Substitutions in a minibinder against a ParB/Sulfiredoxin domain protein

The target was a ParB/Sulfiredoxin domain-containing protein from Streptosporangiales. Its site consisted of nonpolar side chains from strands, loops and a helix, bordered by charged and polar residues. The binder was a helical protein of 83 residues. All structures here were computer models, and every effect on binding was predicted from them rather than measured.

Target sequence: MSGDATGTTSHDTDHDPYDQVFVLLGWAWDVALAARAAARYPVTRANVSEIGALGALIRIDDDYAETVDLSRPLLAVPLPEVRTPIVIDGWHRIHKARQTGVTELPVIFLDGDDERACRLMGGGIKRRW

Starting binder: FRLEDLTEEERYSLLNFFIAIFDEDLSPEERKIKKKEFKDFLVENLGIDFDDKEEVKKAKKALKRAFHDNASELIDILFDALQ

The predicted pose of the binder on its target:
Amino acid sequence: MSGDATGTTSHDTDHDPYDQVFVLLGWAWDVALAARAAARYPVTRANVSEIGALGALIRIDDDYAETVDLSRPLLAVPLPEVRTPIVIDGWHRIHKARQTGVTELPVIFLDGDDERACRLMGGGIKRRW
Amino acid sequence: FRLEDLTEEERYSLLNFFIAIFDEDLSPEERKIKKKEFKDFLVENLGIDFDDKEEVKKAKKALKRAFHDNASELIDILFDALQ
Repeated sequence: MSGDATGTTSHDTDHDPYDQVFVLLGWAWDVALAARAAARYPVTRANVSEIGALGALIRIDDDYAETVDLSRPLLAVPLPEVRTPIVIDGWHRIHKARQTGVTELPVIFLDGDDERACRLMGGGIKRRW
Repeated sequence: FRLEDLTEEERYSLLNFFIAIFDEDLSPEERKIKKKEFKDFLVENLGIDFDDKEEVKKAKKALKRAFHDNASELIDILFDALQ
């Protein structure tokens, strides 16, 4: 219900354009599309120290990070020849987990076909967004 | 160097070097080895001359822009350790 006093769906303006695209070192991914694809994958768990290695290079809004829901699964995609999956959604959850001593988070790992389907730029792909 | 001129393989290498260097479980000795390998990659593959202060400054600036200036202090610290 839009405008629900409990502050749910109608307050969910988190779907702004910058939350829909994740950019890293010449790659870009459509996060909204990846989130839709994620529905057919299991939720697993990952160690924050293992999946969060790039976190120091990711912009974090400390105030926003305090508000995120750690139970919402991270989204991660594989890249060929990169030694770990890349988190494309959930860096603020990783930040909050580190600040509060939480060592594991729920995560959904997409496969390579879905990664390429949601990739906007990189590896010869250049889509407008 | 220019980020847009990197091959896909070079971009994979950069990501893997950053993942390795910022790995929380790396010993100081292992991190020193990874930093040296990263410097060698910058010199041999990207042509950066660490004796040329302007080239080093340009390389730092390019990497800072690649991460949208999110990690400027970390990139400065890393490059100080490479010199």

Substitutions were always made in the binder, and each variant was built from and compared with the best design so far, initially the starting sequence.

1. E24D, in the loop after helix 1, made no appreciable difference to the prediction and was not kept. The glutamate had rested against target S49 and formed a salt bridge with target R98. The shorter aspartate gave up the S49 contact but held the bridge, suggesting that charge mattered more here than reach.

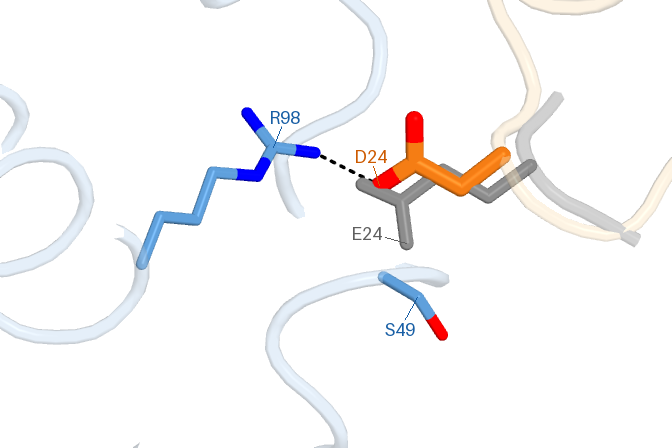
Binder E24D beside target S49 and R98, with the old side chain in gray, the new one in orange and target residues in blue. These views use one predicted model apiece and draw its polar contacts as dashes; the text counts only contacts that most of the models share.

2. N16H, in helix 1, underperformed badly in silico and was dropped. The asparagine had hydrogen-bonded to the backbone of target E81 and R83 while lying against V82 and R83. With histidine the binder could not be placed reliably, so its contacts were unknown. A bulkier ring may have been unable to reproduce the amide's fit to this loop.

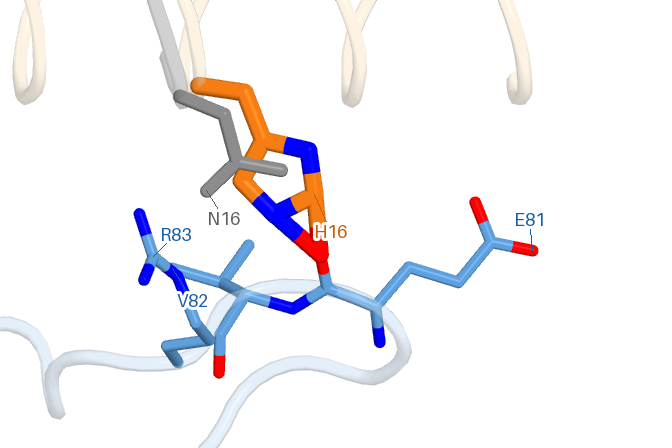
Binder N16H with target E81, V82 and R83.

3. L15Y, also in helix 1, came out far behind in the prediction and was discarded. The leucine had sat among target L24, L25, W27 and V82, and the tyrosine variant gave no trustworthy model of the complex. This nonpolar hollow probably had little room for a large ring and no partner for its hydroxyl.

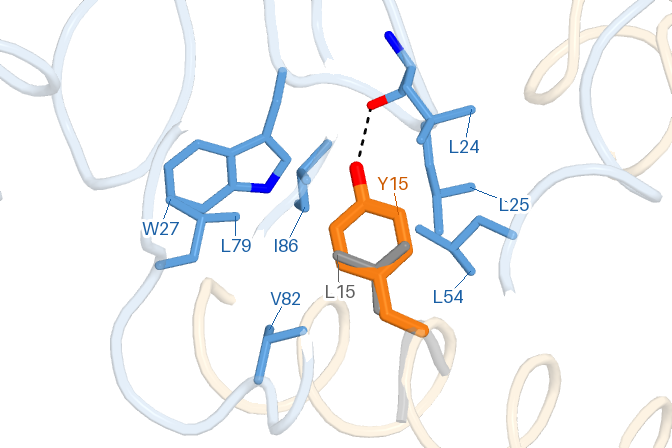
Binder L15Y among target L24, L25, W27 and V82.

4. Y12V, in helix 1, brought a predicted gain and became the best design so far. The tyrosine had spread across target W27 and L79 through V82, whereas valine touched only W27, E81 and V82. Binder L15 now also reached target L54 and I86, and binder A66 met target L25, although binder E8 lost target G123 and binder R11 lost its bond to the target L25 backbone. The smaller side chain may have let the helix seat L15 more deeply.

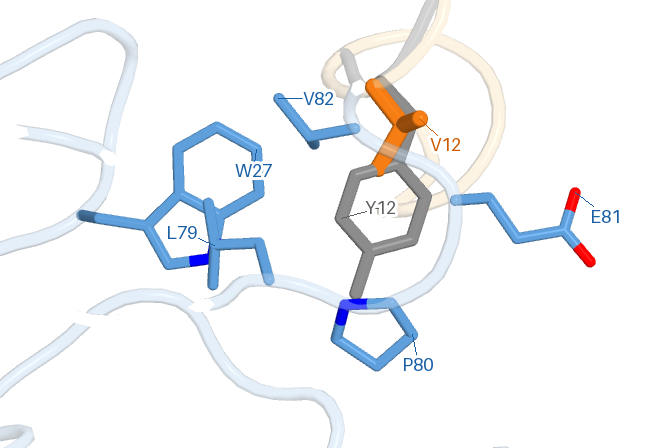
Binder Y12V with target W27, L79, P80, E81 and V82.

5. E24L in the loop after helix 1, combined with F67I in helix 3, produced a large predicted loss and was set aside. Leucine could not form the salt bridge and only grazed target R98. At position 67, phenylalanine had covered target L24, L25 and L57, while isoleucine reached L57 alone. Either the missing charge or the reduced nonpolar cover could have been responsible, and new contacts elsewhere did not compensate.

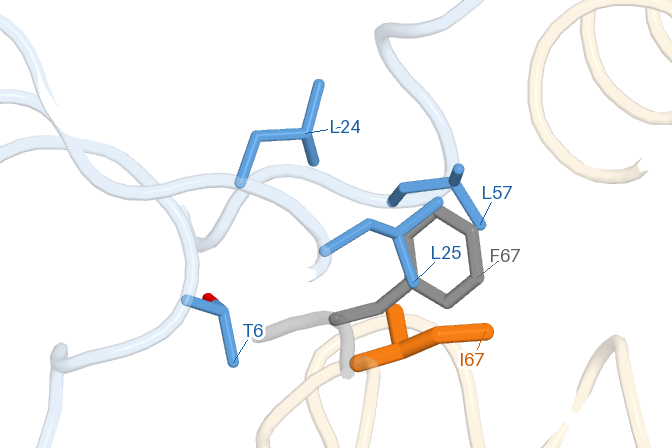
Binder F67I with target L24, L25 and L57.

6. D25N, in the loop after helix 1, outperformed the best design so far in silico and was carried forward with Y12V. Aspartate and asparagine both hydrogen-bonded to target S49. Elsewhere, binder E8 gained a bond to the target G123 backbone and binder A66 slipped off target L25. The local contacts did not explain the result, though a neutral amide might have eased repulsion from nearby target E50.

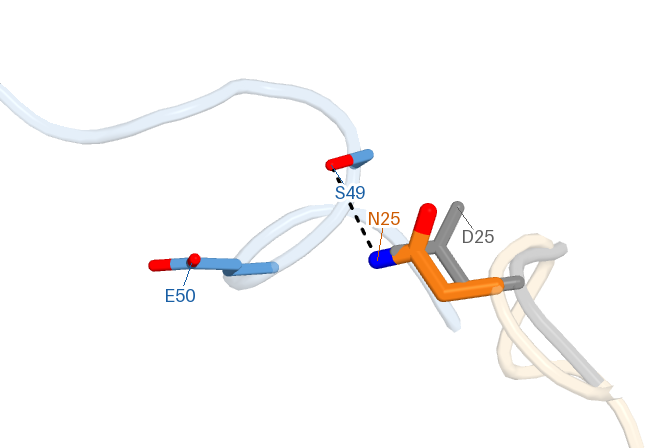
Binder D25N beside target S49 and E50.

7. L15M and I19S, both in helix 1, together fell far behind in the prediction and were not retained. Methionine kept most of the leucine's partners, exchanging target L54 for L79. Isoleucine had lain against target L54 and R83, but the small, polar serine only brushed A53, L54 and T84. Both substitutions thus withdrew nonpolar contact from target L54, a plausible cause that could not be assigned to either alone.

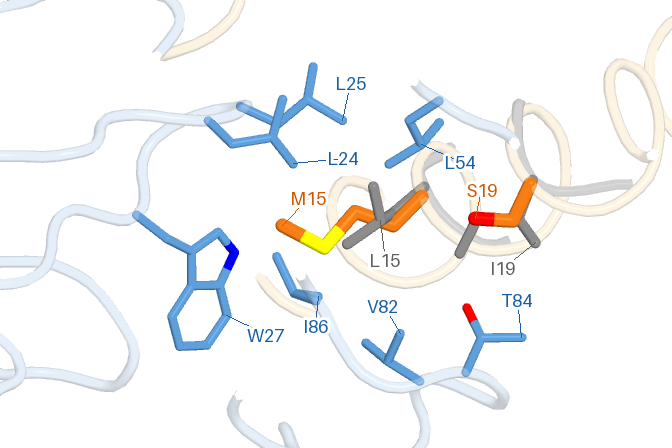
Binder L15M and I19S with target L24, L25, W27, L54, V82, T84 and I86.

8. R11V, in helix 1, led to a steep predicted loss and was dropped. The arginine had lain along target W27 and, in this comparison, again bonded to the target L25 backbone. Valine touched target L25, W27 and I125 but could make no such bond. The binder shifted, separating its E8, L15 and F22 from target G123, I86 and L57, respectively. Arginine's length and polar tip may have helped hold the helix in position.

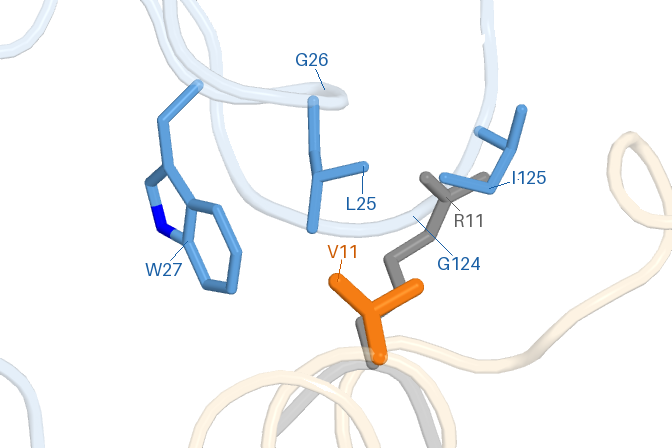
Binder R11V near target L25, W27 and I125.

9. E24M, in the loop after helix 1, underperformed in silico and was not kept. Methionine made only glancing contact with target S49 and R98, and the salt bridge was gone. Since aspartate had been tolerated and the leucine-containing variant had also fallen behind, the negative charge facing R98 appeared to be the useful feature.

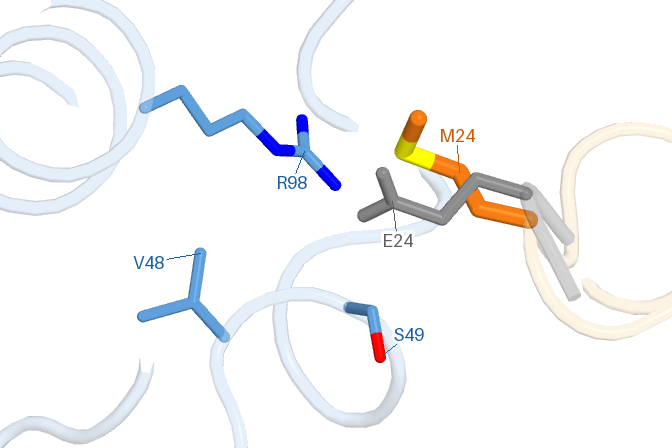
Binder E24M with target S49 and R98.

10. F18Y in helix 1 and L74I in helix 4 came out far behind in the prediction, and neither was adopted. Tyrosine kept the phenylalanine's contact with target L57 and added L54, while isoleucine touched target A56 as leucine had. However, binder L15 lost target V82 and I86, and binder F22 lost target L57. A hydroxyl among leucines may have disturbed the packing, but its effect was not separated from that of L74I.

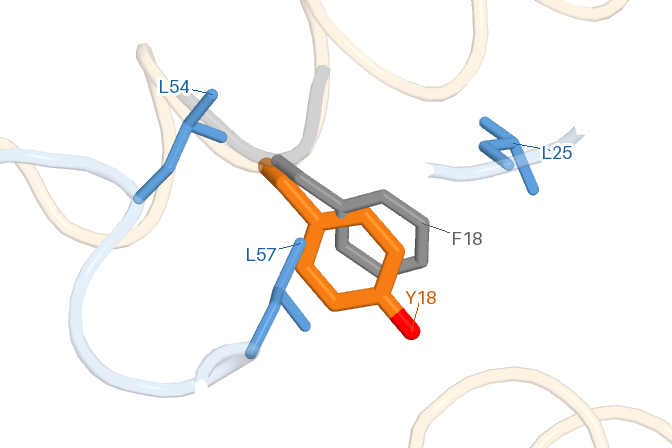
Binder F18Y with target L25, L54 and L57.

11. F18N, in helix 1, gave a large predicted loss and was discarded. Asparagine touched target L54 as well as L57, yet binder L15 again left target I86, binder F22 left target L57, and binder N25 lost its bond to target S49. Burying an amide against leucines is generally costly. Together with the tyrosine variant, this suggested that position 18 needed a wholly nonpolar side chain.

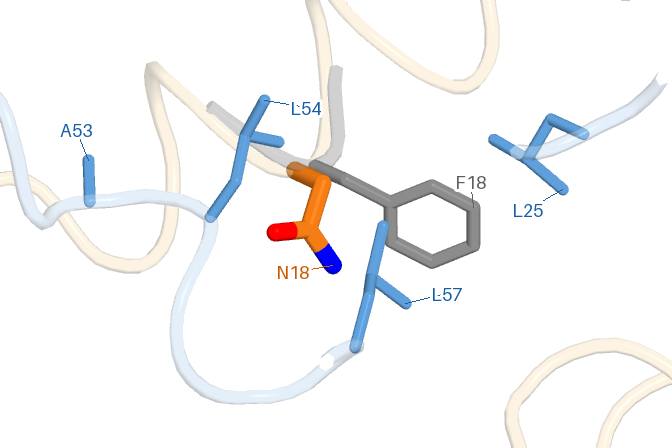
Binder F18N near target A53, L54 and L57.

12. H68S, in the loop before helix 4, and L74P, within that helix, came out ahead in the prediction and joined Y12V and D25N in the best design so far. The histidine had bonded to the backbone of target T6. Serine instead bonded to the backbone of target L57 and R59 and nestled against I58 and R59, while position 74 moved from target A56 to L57. Binder N70 traded its contact with target R59 for a bond to the I58 backbone, and binder E8 gained a bond to target W27. A small hydroxyl-bearing residue plausibly suited this exposed backbone, but proline might also have helped by reshaping helix 4, and neither was tested alone.

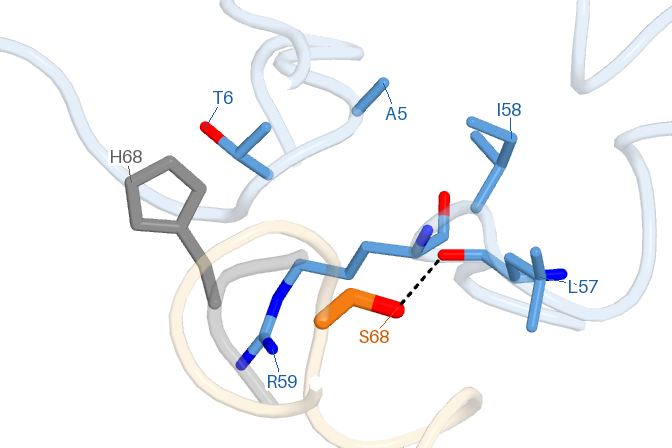
Binder H68S with target T6, L57, I58 and R59, the old binder overlaid on the new pose.

13. A66G in helix 3 with D69E in helix 4 left the prediction essentially unchanged and was not carried forward. Alanine had only skimmed target L25, whereas glycine formed a hydrogen bond with it, backbone to backbone. The longer glutamate made a salt bridge with target R59, which aspartate had scarcely reached. Glycine's flexibility and the bridge's likely exposure to water may have limited the value of these additions.

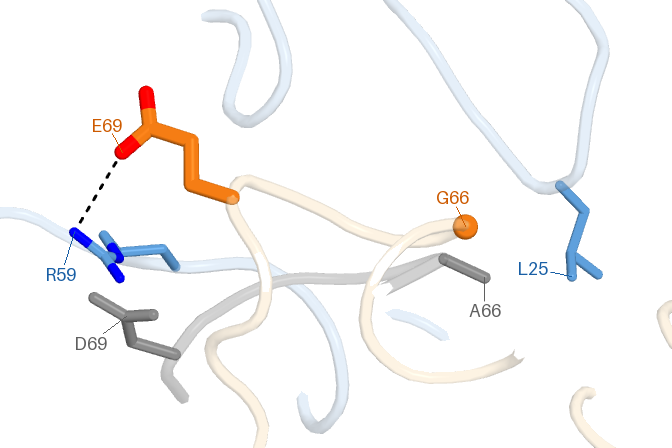
Binder A66G and D69E with target L25 and R59.

14. R11Y in helix 1 paired with F67N in helix 3 resulted in a predicted loss and was dropped. Tyrosine extended the arginine's W27 contact to target L25, G123 and G124, but binder E8 lost its hold on target W27 and its bond to G123. Asparagine bonded to the target L25 backbone in place of the phenylalanine's packing against L24, L25 and L57. Displacing E8 and uncovering those leucines were both possible causes.

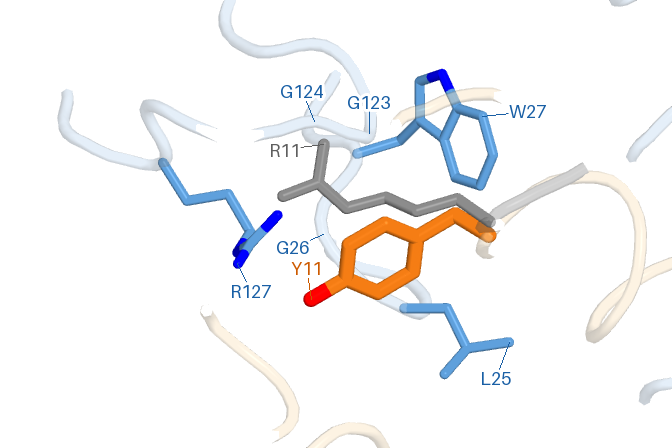
Binder R11Y near target L25, W27, G123 and G124.

15. L3F in the N-terminal loop, together with A66G in helix 3, finished about level in silico, so neither was kept. Phenylalanine settled against target L25, which leucine had just grazed, and glycine repeated its backbone bond to that residue. Binder N70 exchanged its bond to target I58 for contact with R59. The extra contact around target L25 seemed to add little overall.

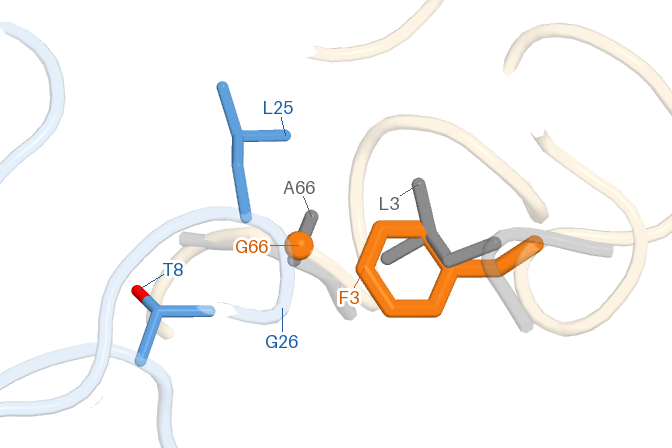
Binder L3F and A66G around target L25 and G26.

16. F17H in helix 1 and D69E in helix 4 yielded neither a predicted gain nor a loss and were left out. Position 17 had no persistent contact with the target as either residue. This time the glutamate did not engage target R59, so the salt bridge seen in variant 13 appeared unreliable.

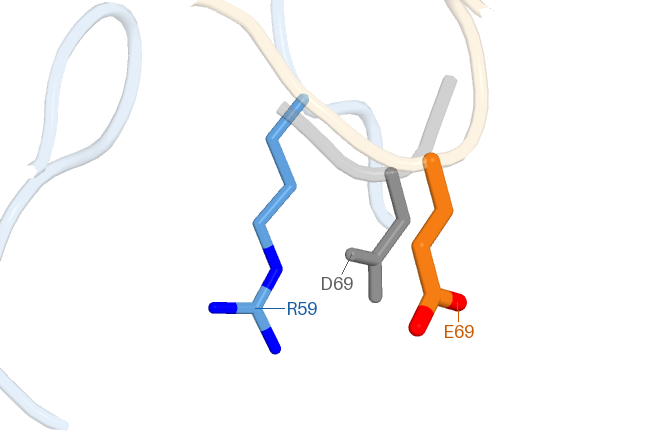
Binder D69E near target R59.

17. P28E, in helix 2, was neutral in the prediction and was not adopted. Neither proline nor glutamate made lasting contact with the target, which fitted a position away from the interface.

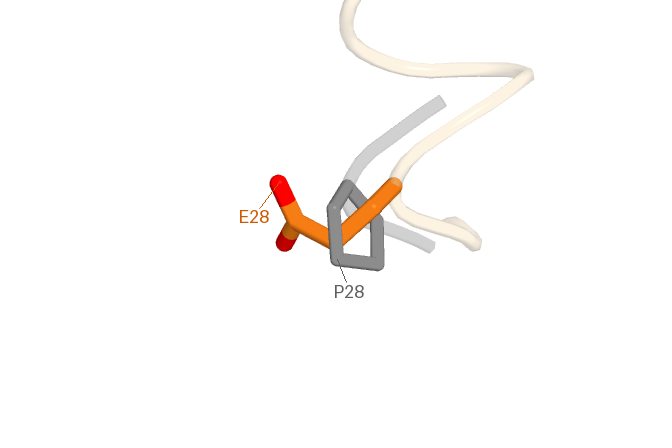
Binder P28E, with no target residue close enough to be drawn.

18. A20I, in helix 1, performed much like the best design so far in silico and was not retained. Isoleucine leaned on target R83, which alanine had hardly met, but neighboring binder I19 lost its own contact with R83. One side chain seemed simply to have replaced another, and added contacts with target L25 and L57 elsewhere brought no evident benefit.

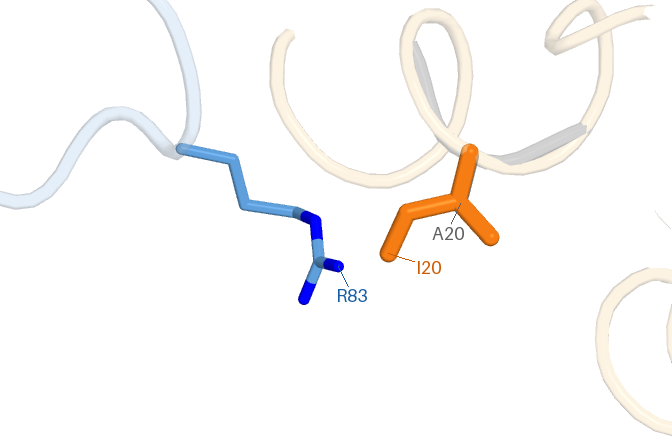
Binder A20I beside target R83.

19. L14I and F18L, both in helix 1, came out roughly even in the prediction and were not kept. Position 14 still touched target L25, and position 18 still touched target L57. Unlike tyrosine and asparagine, leucine kept position 18 entirely nonpolar, suggesting that this property mattered more than an aromatic ring.

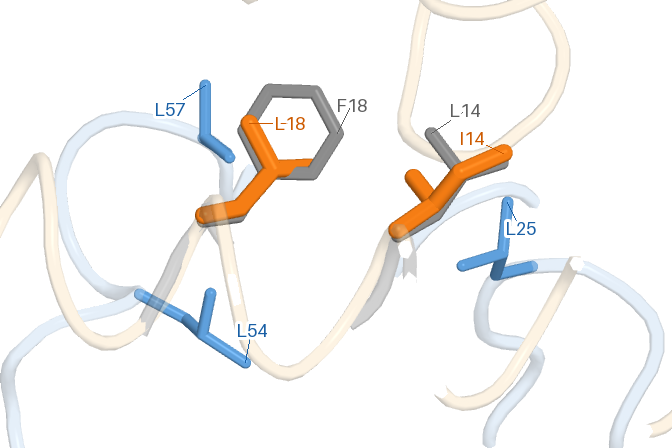
Binder F18L and L14I with target L25, L54 and L57.

The best design overall was variant 12, carrying Y12V, D25N, H68S and L74P. It came out far ahead of the starting binder in the prediction, and its interface was modelled with confidence.

Final binder: FRLEDLTEEERVSLLNFFIAIFDENLSPEERKIKKKEFKDFLVENLGIDFDDKEEVKKAKKALKRAFSDNASEPIDILFDALQ

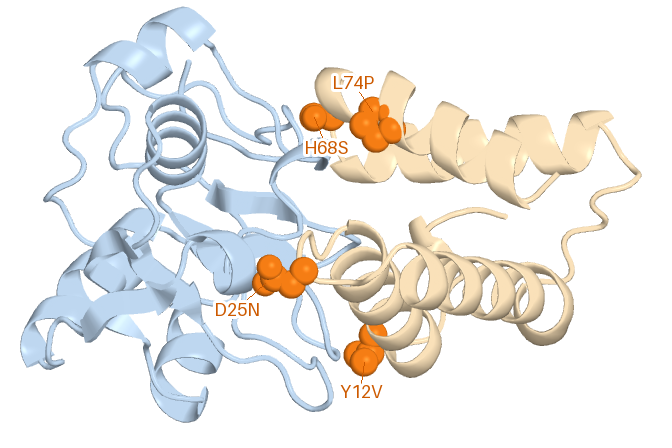
The whole final complex, with the target in pale blue, the binder in pale orange and side chains that differ from the start as orange spheres.

For this target, the predictions favored a closely fitted nonpolar core. Binder L15 lay among target L25, W27, L54, V82 and I86, flanked by L14, I19 and a compact valine at position 12. Binder F18, F22, F67, A71 and P74 gathered around target L57. Position 18 suited phenylalanine or, alongside L14I, leucine. Isoleucine at 19 and phenylalanine at 67 also looked worth keeping, though they were only replaced in paired substitutions.

Around that core, the predictions favored specific polar groups on the binder: asparagine at 16 for the backbone of target E81 and R83, an acid at 24 for target R98, and a neutral amide at 25 for target S49. Binder R11 lay along target W27, beside E8, which bonded to target W27 and G123. Serine at 68, introduced with proline at 74, engaged the backbone of target L57 and R59.

The predictions argued against tyrosine at binder position 15, histidine at 16, polar groups at 18, and replacing the arginine at 11 or the acid at 24 with uncharged side chains. Additional contacts at the margins, through binder positions 3, 20, 66 and 69, brought no predicted gain.